# A nanobody against a PEP-utilizing enzyme

The target was a PEP-utilizing enzyme from Actinomycetes, or possibly one domain of it: MAGVGVLRGVGASAGRVTGRARIVHEPGRARVEPGEILVVATTDPGWTPLFLTAAALVTETGAIMAHGPTVAREYGMPAVISVPGATRLITDGQVVTVDGAAGTVTTAL

The starting nanobody (VHH) was: QVQLVETGGGLVQPGGSLRLSCTASGFTISDYNMRWVRQAPGKGLEWLSGIKASDGSTTYADSVKGRFTISRDNAKNTLYLQMNSLQPDDTAVYFCAALRVYYDPDYYPGSNPFYWGQGTQVTVSS

A model of the two together, with the target as the first chain:
Amino acid sequence: MAGVGVLRGVGASAGRVTGRARIVHEPGRARVEPGEILVVATTDPGWTPLFLTAAALVTETGAIMAHGPTVAREYGMPAVISVPGATRLITDGQVVTVDGAAGTVTTAL
Amino acid sequence: QVQLVETGGGLVQPGGSLRLSCTASGFTISDYNMRWVRQAPGKGLEWLSGIKASDGSTTYADSVKGRFTISRDNAKNTLYLQMNSLQPDDTAVYFCAALRVYYDPDYYPGSNPFYWGQGTQVTVSS
Repeated sequence: MAGVGVLRGVGASAGRVTGRARIVHEPGRARVEPGEILVVATTDPGWTPLFLTAAALVTETGAIMAHGPTVAREYGMPAVISVPGATRLITDGQVVTVDGAAGTVTTAL
Repeated sequence: QVQLVETGGGLVQPGGSLRLSCTASGFTISDYNMRWVRQAPGKGLEWLSGIKASDGSTTYADSVKGRFTISRDNAKNTLYLQMNSLQPDDTAVYFCAALRVYYDPDYYPGSNPFYWGQGTQVTVSS
């Protein structure tokens, strides 16, 4: 049963949103539809344009004071960082709930 | 029917001021994280400012900090952007957007609304 369960990381920007996951490996070729959950391995300033339409950010790596989480807090966008295997364990298009206070990403059942 | 409508754009000389309004219908703006975003001719979207539902706190992009002020009037269900010291580089279509974020630990949302307005044109030219 793919995509069922709870993935855990570190809460970086509080709030809870539910949306369709958008797995992105390269920022320059990706589009994020309004309300999608952006799921990436890591971020740098080149990823920031994708945050504008994303409802939440999930990363595999990063620190609480890194660029991506900082921008997420600025935008009021929930974020969970340091989620091991997030880009592999979450299926593109899968409906997930991001809880940036609890530091969790759950599949919508 | 949900709608965000931006107004207040227009032609202004460099150094001038404008106030943009964004009126929401079909939802209550105080429940949403609200933001202003712009798109200059031939360019991508640029985030400008936001105001959070949870505490009313405001944030600004460095490019507009000190010149632009975001505010809202919850009784009128309207978001504002006061723009001062406008320069030609501020020429763009300006959009407001609304993202619902939940903080109640017992509420599990099925999906989160993310609404965008149609935009209002601001042109800064001498």

Residues are numbered sequentially along each chain, without an antibody scheme. The site comprised the target's Ala14–Thr18 loop and strand, a patch around Pro34 and Thr53, and a helix end and loop from Arg73 to Pro78. The nanobody's CDR3 covered the strand and patch, while CDR1, CDR2 and framework Trp47 met the helix end. All structures and effects on binding came from computation, with none measured experimentally.

## CDR3 and the strand edge

The first step, Tyr108→Gly, removed a binder ring that grazed target Thr97. Predicted binding was unchanged, so the start remained the best design so far. Glycine brushed target Arg16, and binder Pro109 and Asn112 lost hydrogen bonds to target Thr18, apparently at little cost.

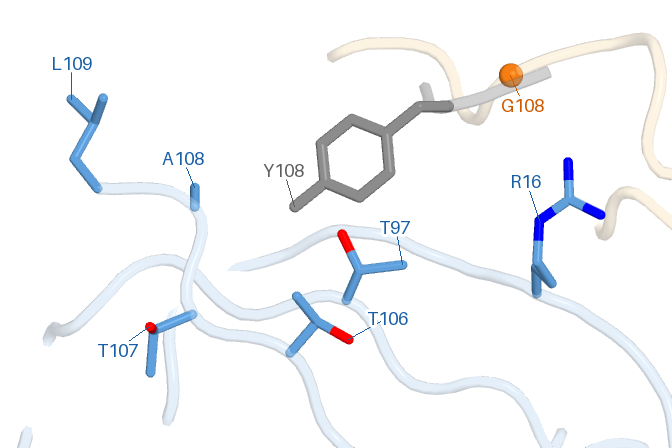
Tyr108→Gly near target Arg16 and Thr97, with the old side chain gray, the new residue orange and the target blue. These views use one predicted model apiece and draw its polar contacts as dashes; the discussion ignores those that don't recur across predictions.

Ser111→Arg enlarged a residue in slight contact with target Thr18. This too left predicted binding unchanged. The arginine lay against target Arg20, where repulsion between like charges may have cancelled the added packing.

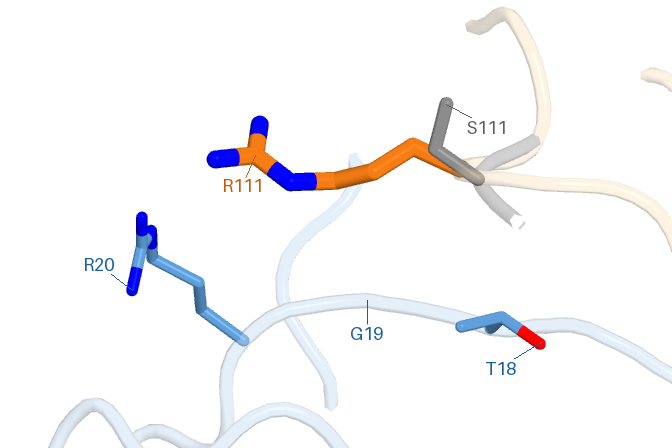
Ser111→Arg beside target Thr18 and Arg20.

Tyr108→Ile put a branched side chain in place of the ring near target Thr97. Predicted binding was again unchanged. Isoleucine made no lasting contact, suggesting, as glycine had, that this side chain contributed little in the starting design.

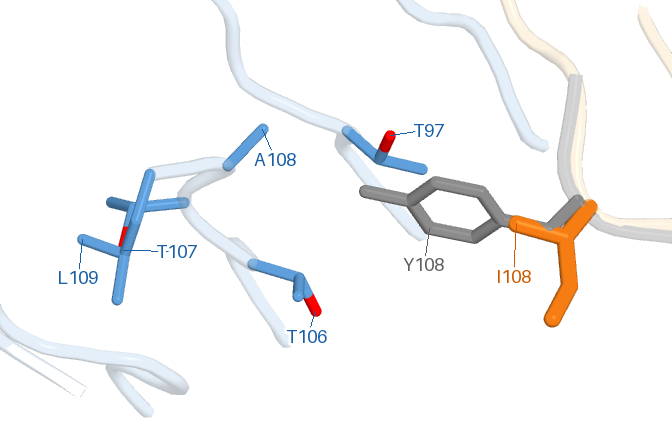
Tyr108→Ile near target Thr97 and Thr106.

## CDR3 across the target's loops

Val101→Trp replaced a valine nestled against target Gly15, Val17 and Pro78. The mutation was predicted to weaken binding greatly. No reliable bound arrangement emerged, plausibly because the indole could not fit a space suited to valine.

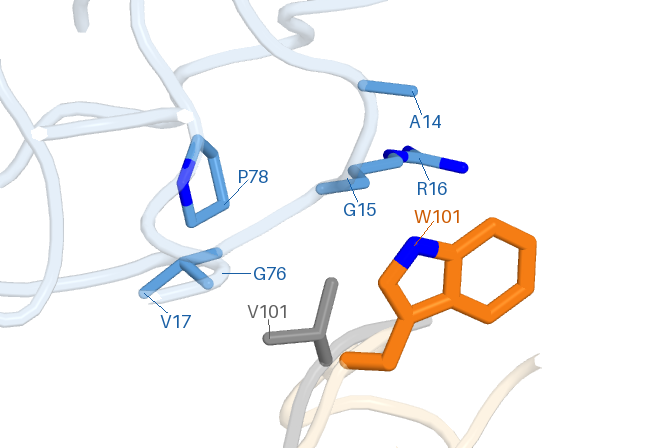
Val101→Trp among target Gly15, Val17 and Pro78.

Val101→Leu added just one carbon at the same spot. Predicted binding was reduced. Leucine touched target Gly15 but lost Val17 and Pro78, and the backbone hydrogen bond with target Arg16 passed from binder Tyr102 to Leu101. Even modest extra length seemed to shift the loop along the strand.

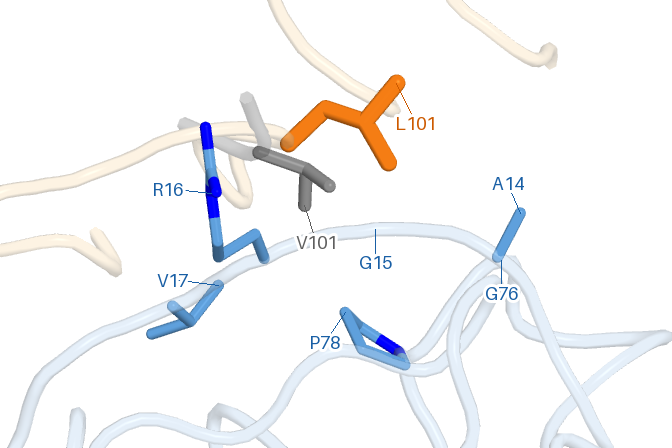
Val101→Leu beside target Gly15, Arg16 and Val17.

Phe114→Trp expanded a ring that rested on target Pro34, Gly35 and Thr53. It was predicted to weaken binding. Tryptophan kept those partners and added target Ala54 and Ala55, but binder Asn112 lost its side-chain hydrogen bond to target Thr18. The broader contact may have come with a strained fit.

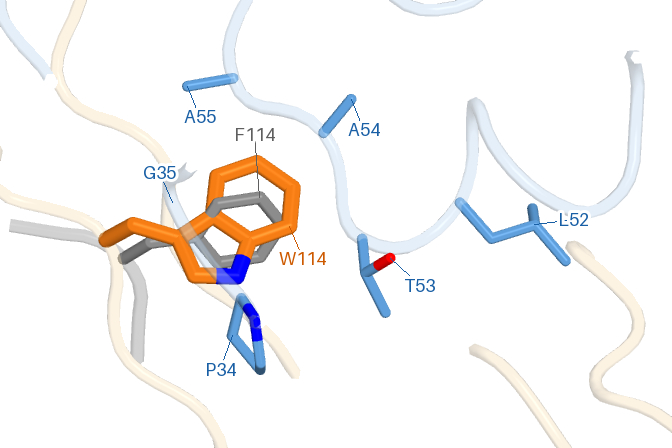
Phe114→Trp over target Pro34, Gly35 and Thr53.

Arg100→Ile removed a charged residue that only skimmed target Val17. Predicted binding was reduced. Isoleucine lightly touched target Arg16 and Val17, and hydrogen bonds to target Thr18 were lost. Tyr108→Gly had lost the same bonds without penalty, so the contacts did not explain this result.

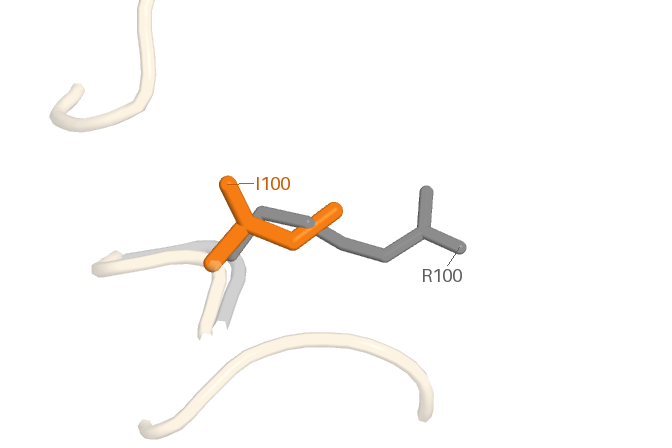
Arg100→Ile, with no target residue near enough to draw.

Asp106→Gly, still on the starting sequence, removed a side chain with no persistent target contact. Predicted binding improved, and this variant became the best design so far. Glycine made only a glancing contact with target Arg16, too little to account for the gain. Its backbone freedom may have eased a turn in CDR3.

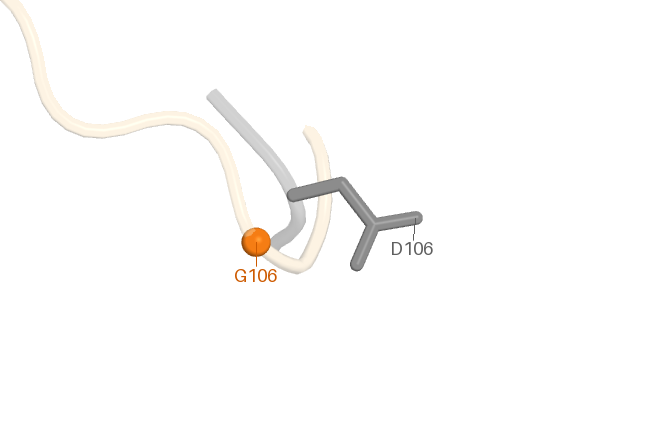
Asp106→Gly, with no target residue within drawing range.

## The helix end and the CDR3 contacts

In CDR1, Arg35→Phe replaced a side chain hydrogen-bonded to the backbone of target Tyr75. Predicted binding was greatly reduced, and the complex could not be modelled with confidence. Helix ends often expose carbonyl oxygens, which suit arginine's donor groups, and a phenyl ring probably left this need unmet.

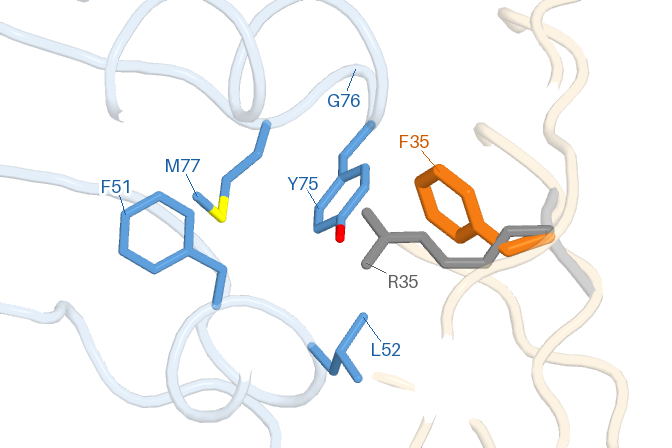
Arg35→Phe, laid onto the earlier design's pose, near target Leu52 and Tyr75.

Asp104→Gln altered a residue whose backbone bonded to target Arg16. Predicted binding was unchanged, and aspartate was retained. Glutamine made the same hydrogen bond, suggesting that the main chain mattered here more than the charge.

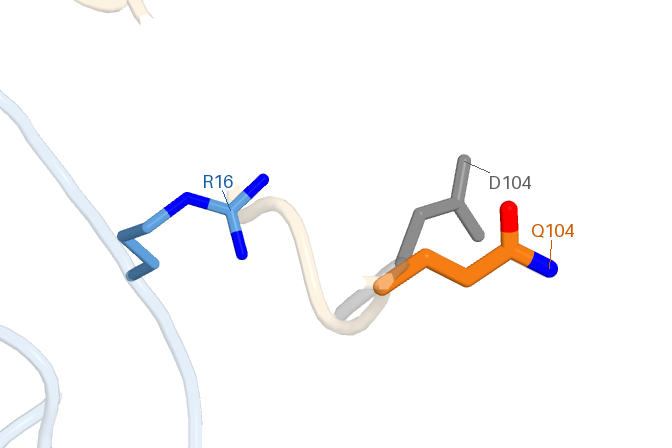
Asp104→Gln beside target Arg16.

Phe114→Thr exchanged the ring on target Pro34, Gly35 and Thr53 for a small polar group. This was predicted to weaken binding greatly. Threonine reached only Pro34, probably leaving much of the patch uncovered.

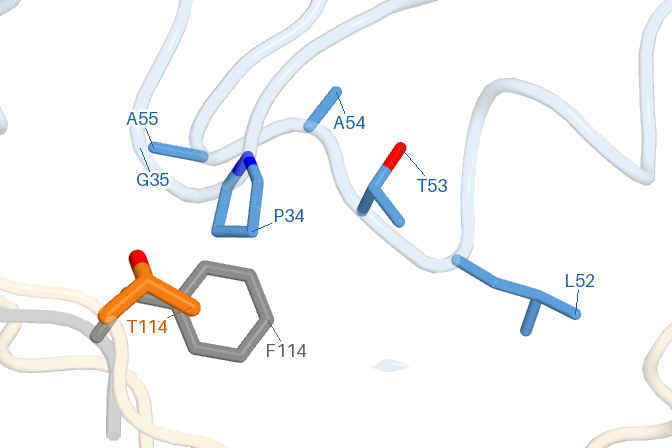
Phe114→Thr at target Pro34, Gly35 and Thr53.

Asn33→His changed a CDR1 amide that bonded to the backbone of target Gly76. Predicted binding was reduced. Histidine kept the bond and also pressed against Gly76, so the contacts gave no clear cause. Its larger ring may have fitted less comfortably.

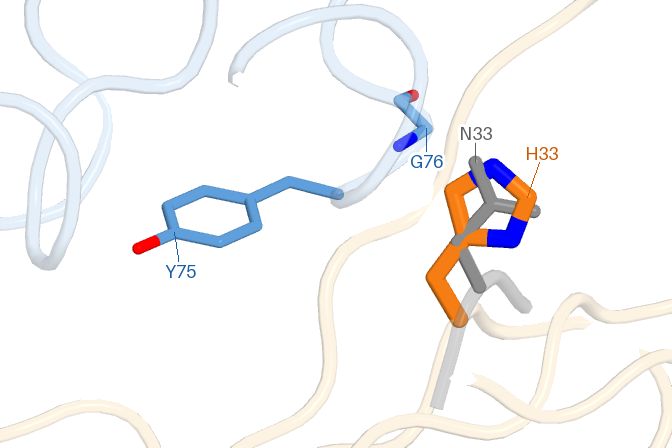
Asn33→His beside target Tyr75 and Gly76.

Pro109→Tyr replaced a proline that lay against target Val17 and bonded through its backbone to target Thr18. The step was predicted to weaken binding. Tyrosine traded both interactions for contact with target Ala108, while binder Tyr108 lost its packing on target Thr97. Proline's rigidity had probably helped to position this stretch.

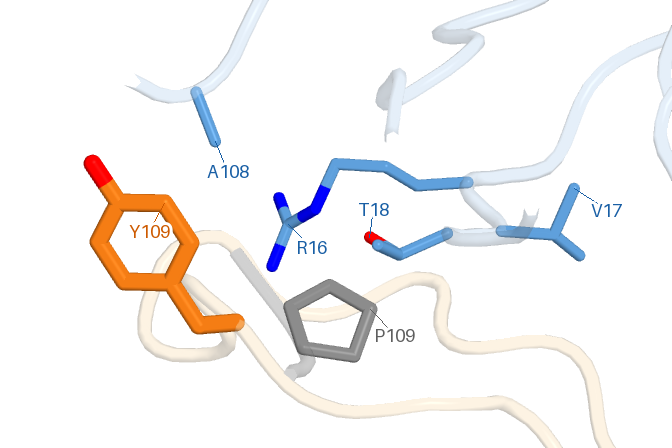
Pro109→Tyr near target Val17, Thr18 and Ala108.

Phe114→Ser removed the ring covering target Pro34, Gly35 and Thr53. Predicted binding was reduced, though less severely than with threonine. Serine likewise touched only Pro34, but binder Trp116 gained contact with target Leu52, which may have offered some compensation.

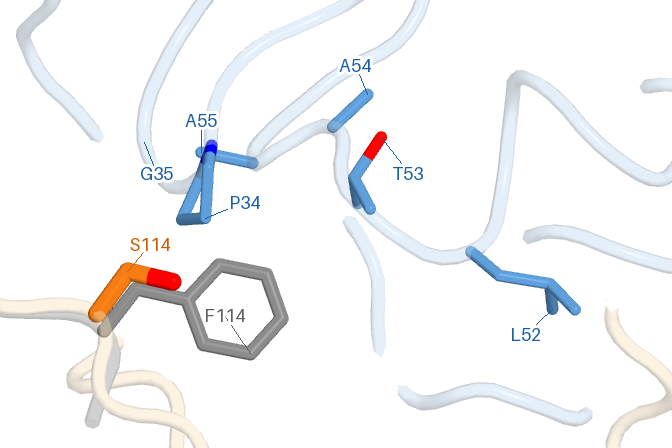
Phe114→Ser near target Pro34, Leu52 and Thr53.

Arg35→Met put a flexible, uncharged chain in place of the donor to the backbone of target Tyr75. Predicted binding was greatly reduced, with no dependable placement of the nanobody. Taken with the phenylalanine result, this suggested that nonpolar bulk could not substitute for arginine's hydrogen bonding or charge.

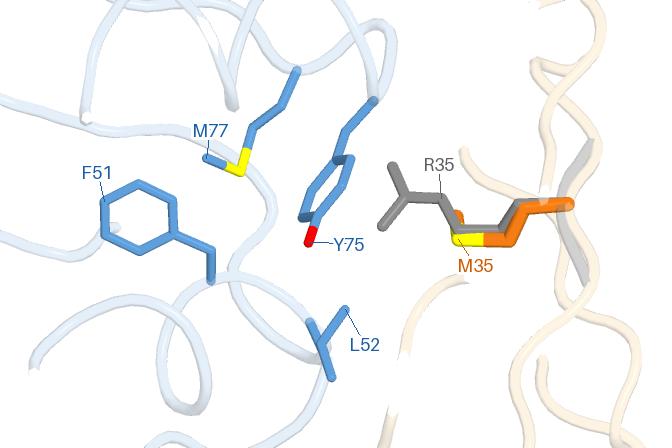
Arg35→Met, laid onto the earlier design's pose, near target Leu52 and Tyr75.

## Polar side chains in CDR3 and CDR2

Asn112→Ser shortened a residue that touched target Val17 and bonded to the backbone of target Thr18 through both main chain and side chain. The mutation was predicted to strengthen binding, and it joined Gly106 in the best design so far. Serine preserved all these interactions, while binder Tyr103 lost contact with target Ala14. The contacts left the gain unexplained, although a compact hydroxyl may have made the same bond with less strain.

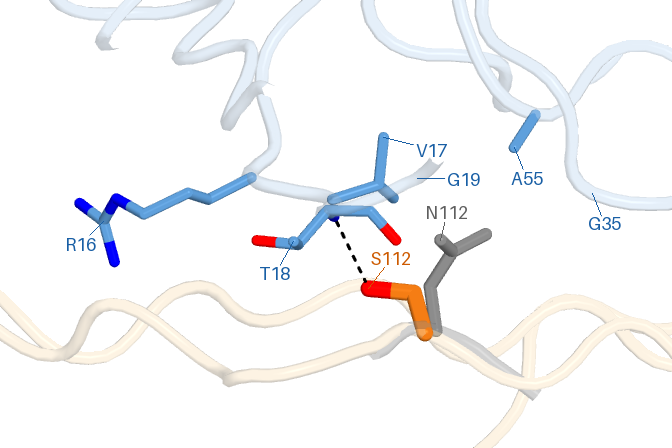
Asn112→Ser beside target Val17 and Thr18.

In CDR2, Asp55→Thr changed a residue with no regular partner on the target. Predicted binding was unchanged, and the mutation was not kept. Threonine also found no partner, consistent with a position outside the interface.

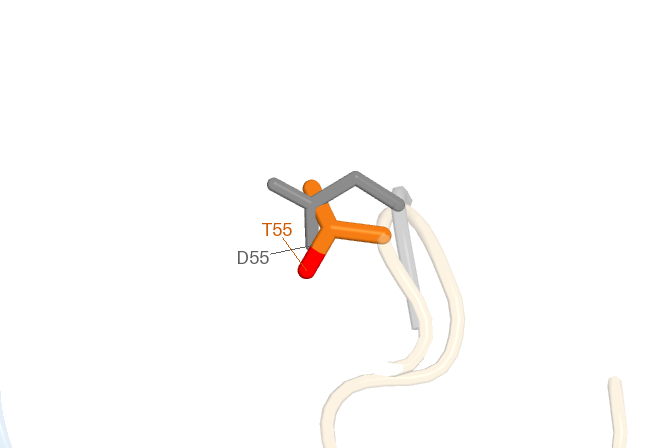
Asp55→Thr, with no target residue close enough to show.

## The interface as a whole

The best design overall was Asp106→Gly + Asn112→Ser, whose predicted binding was greatly improved over the start and whose interface was modelled confidently.

Its sequence was: QVQLVETGGGLVQPGGSLRLSCTASGFTISDYNMRWVRQAPGKGLEWLSGIKASDGSTTYADSVKGRFTISRDNAKNTLYLQMNSLQPDDTAVYFCAALRVYYDPGYYPGSSPFYWGQGTQVTVSS

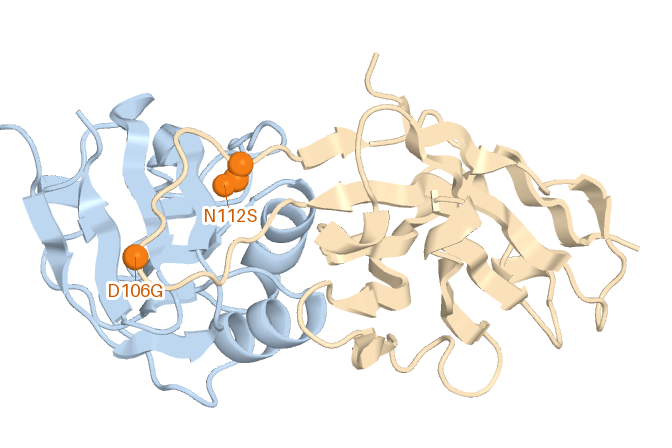
The whole complex, with the target pale blue, the binder pale orange, and Asp106→Gly + Asn112→Ser marked by orange spheres.

The predictions favored a binder that satisfied the target's exposed backbone. Around the helix end, binder Arg35 bonded to target Leu52 and Tyr75, supported by binder Asn33, Lys52 and Thr59, with Trp47 packed alongside. Along the strand, the main chain of CDR3 bonded to target Arg16 and Thr18. Within that loop, the preferred residues were a flexible glycine at 106, a rigid proline at 109 and a small hydrogen-bonding serine at 112.

For packing, the predictions favored closely matched sizes: a compact valine at binder position 101, against target Gly15, Val17 and Pro78, and a phenyl ring at 114, over target Pro34 and Thr53. They disfavored nonpolar replacements for binder Arg35, larger residues at 101, either tryptophan or small polar residues at 114, histidine at 33, isoleucine at 100 and tyrosine at 109. Binder positions 55, 104, 108 and 111 tolerated the mutations tried, without predicted gain.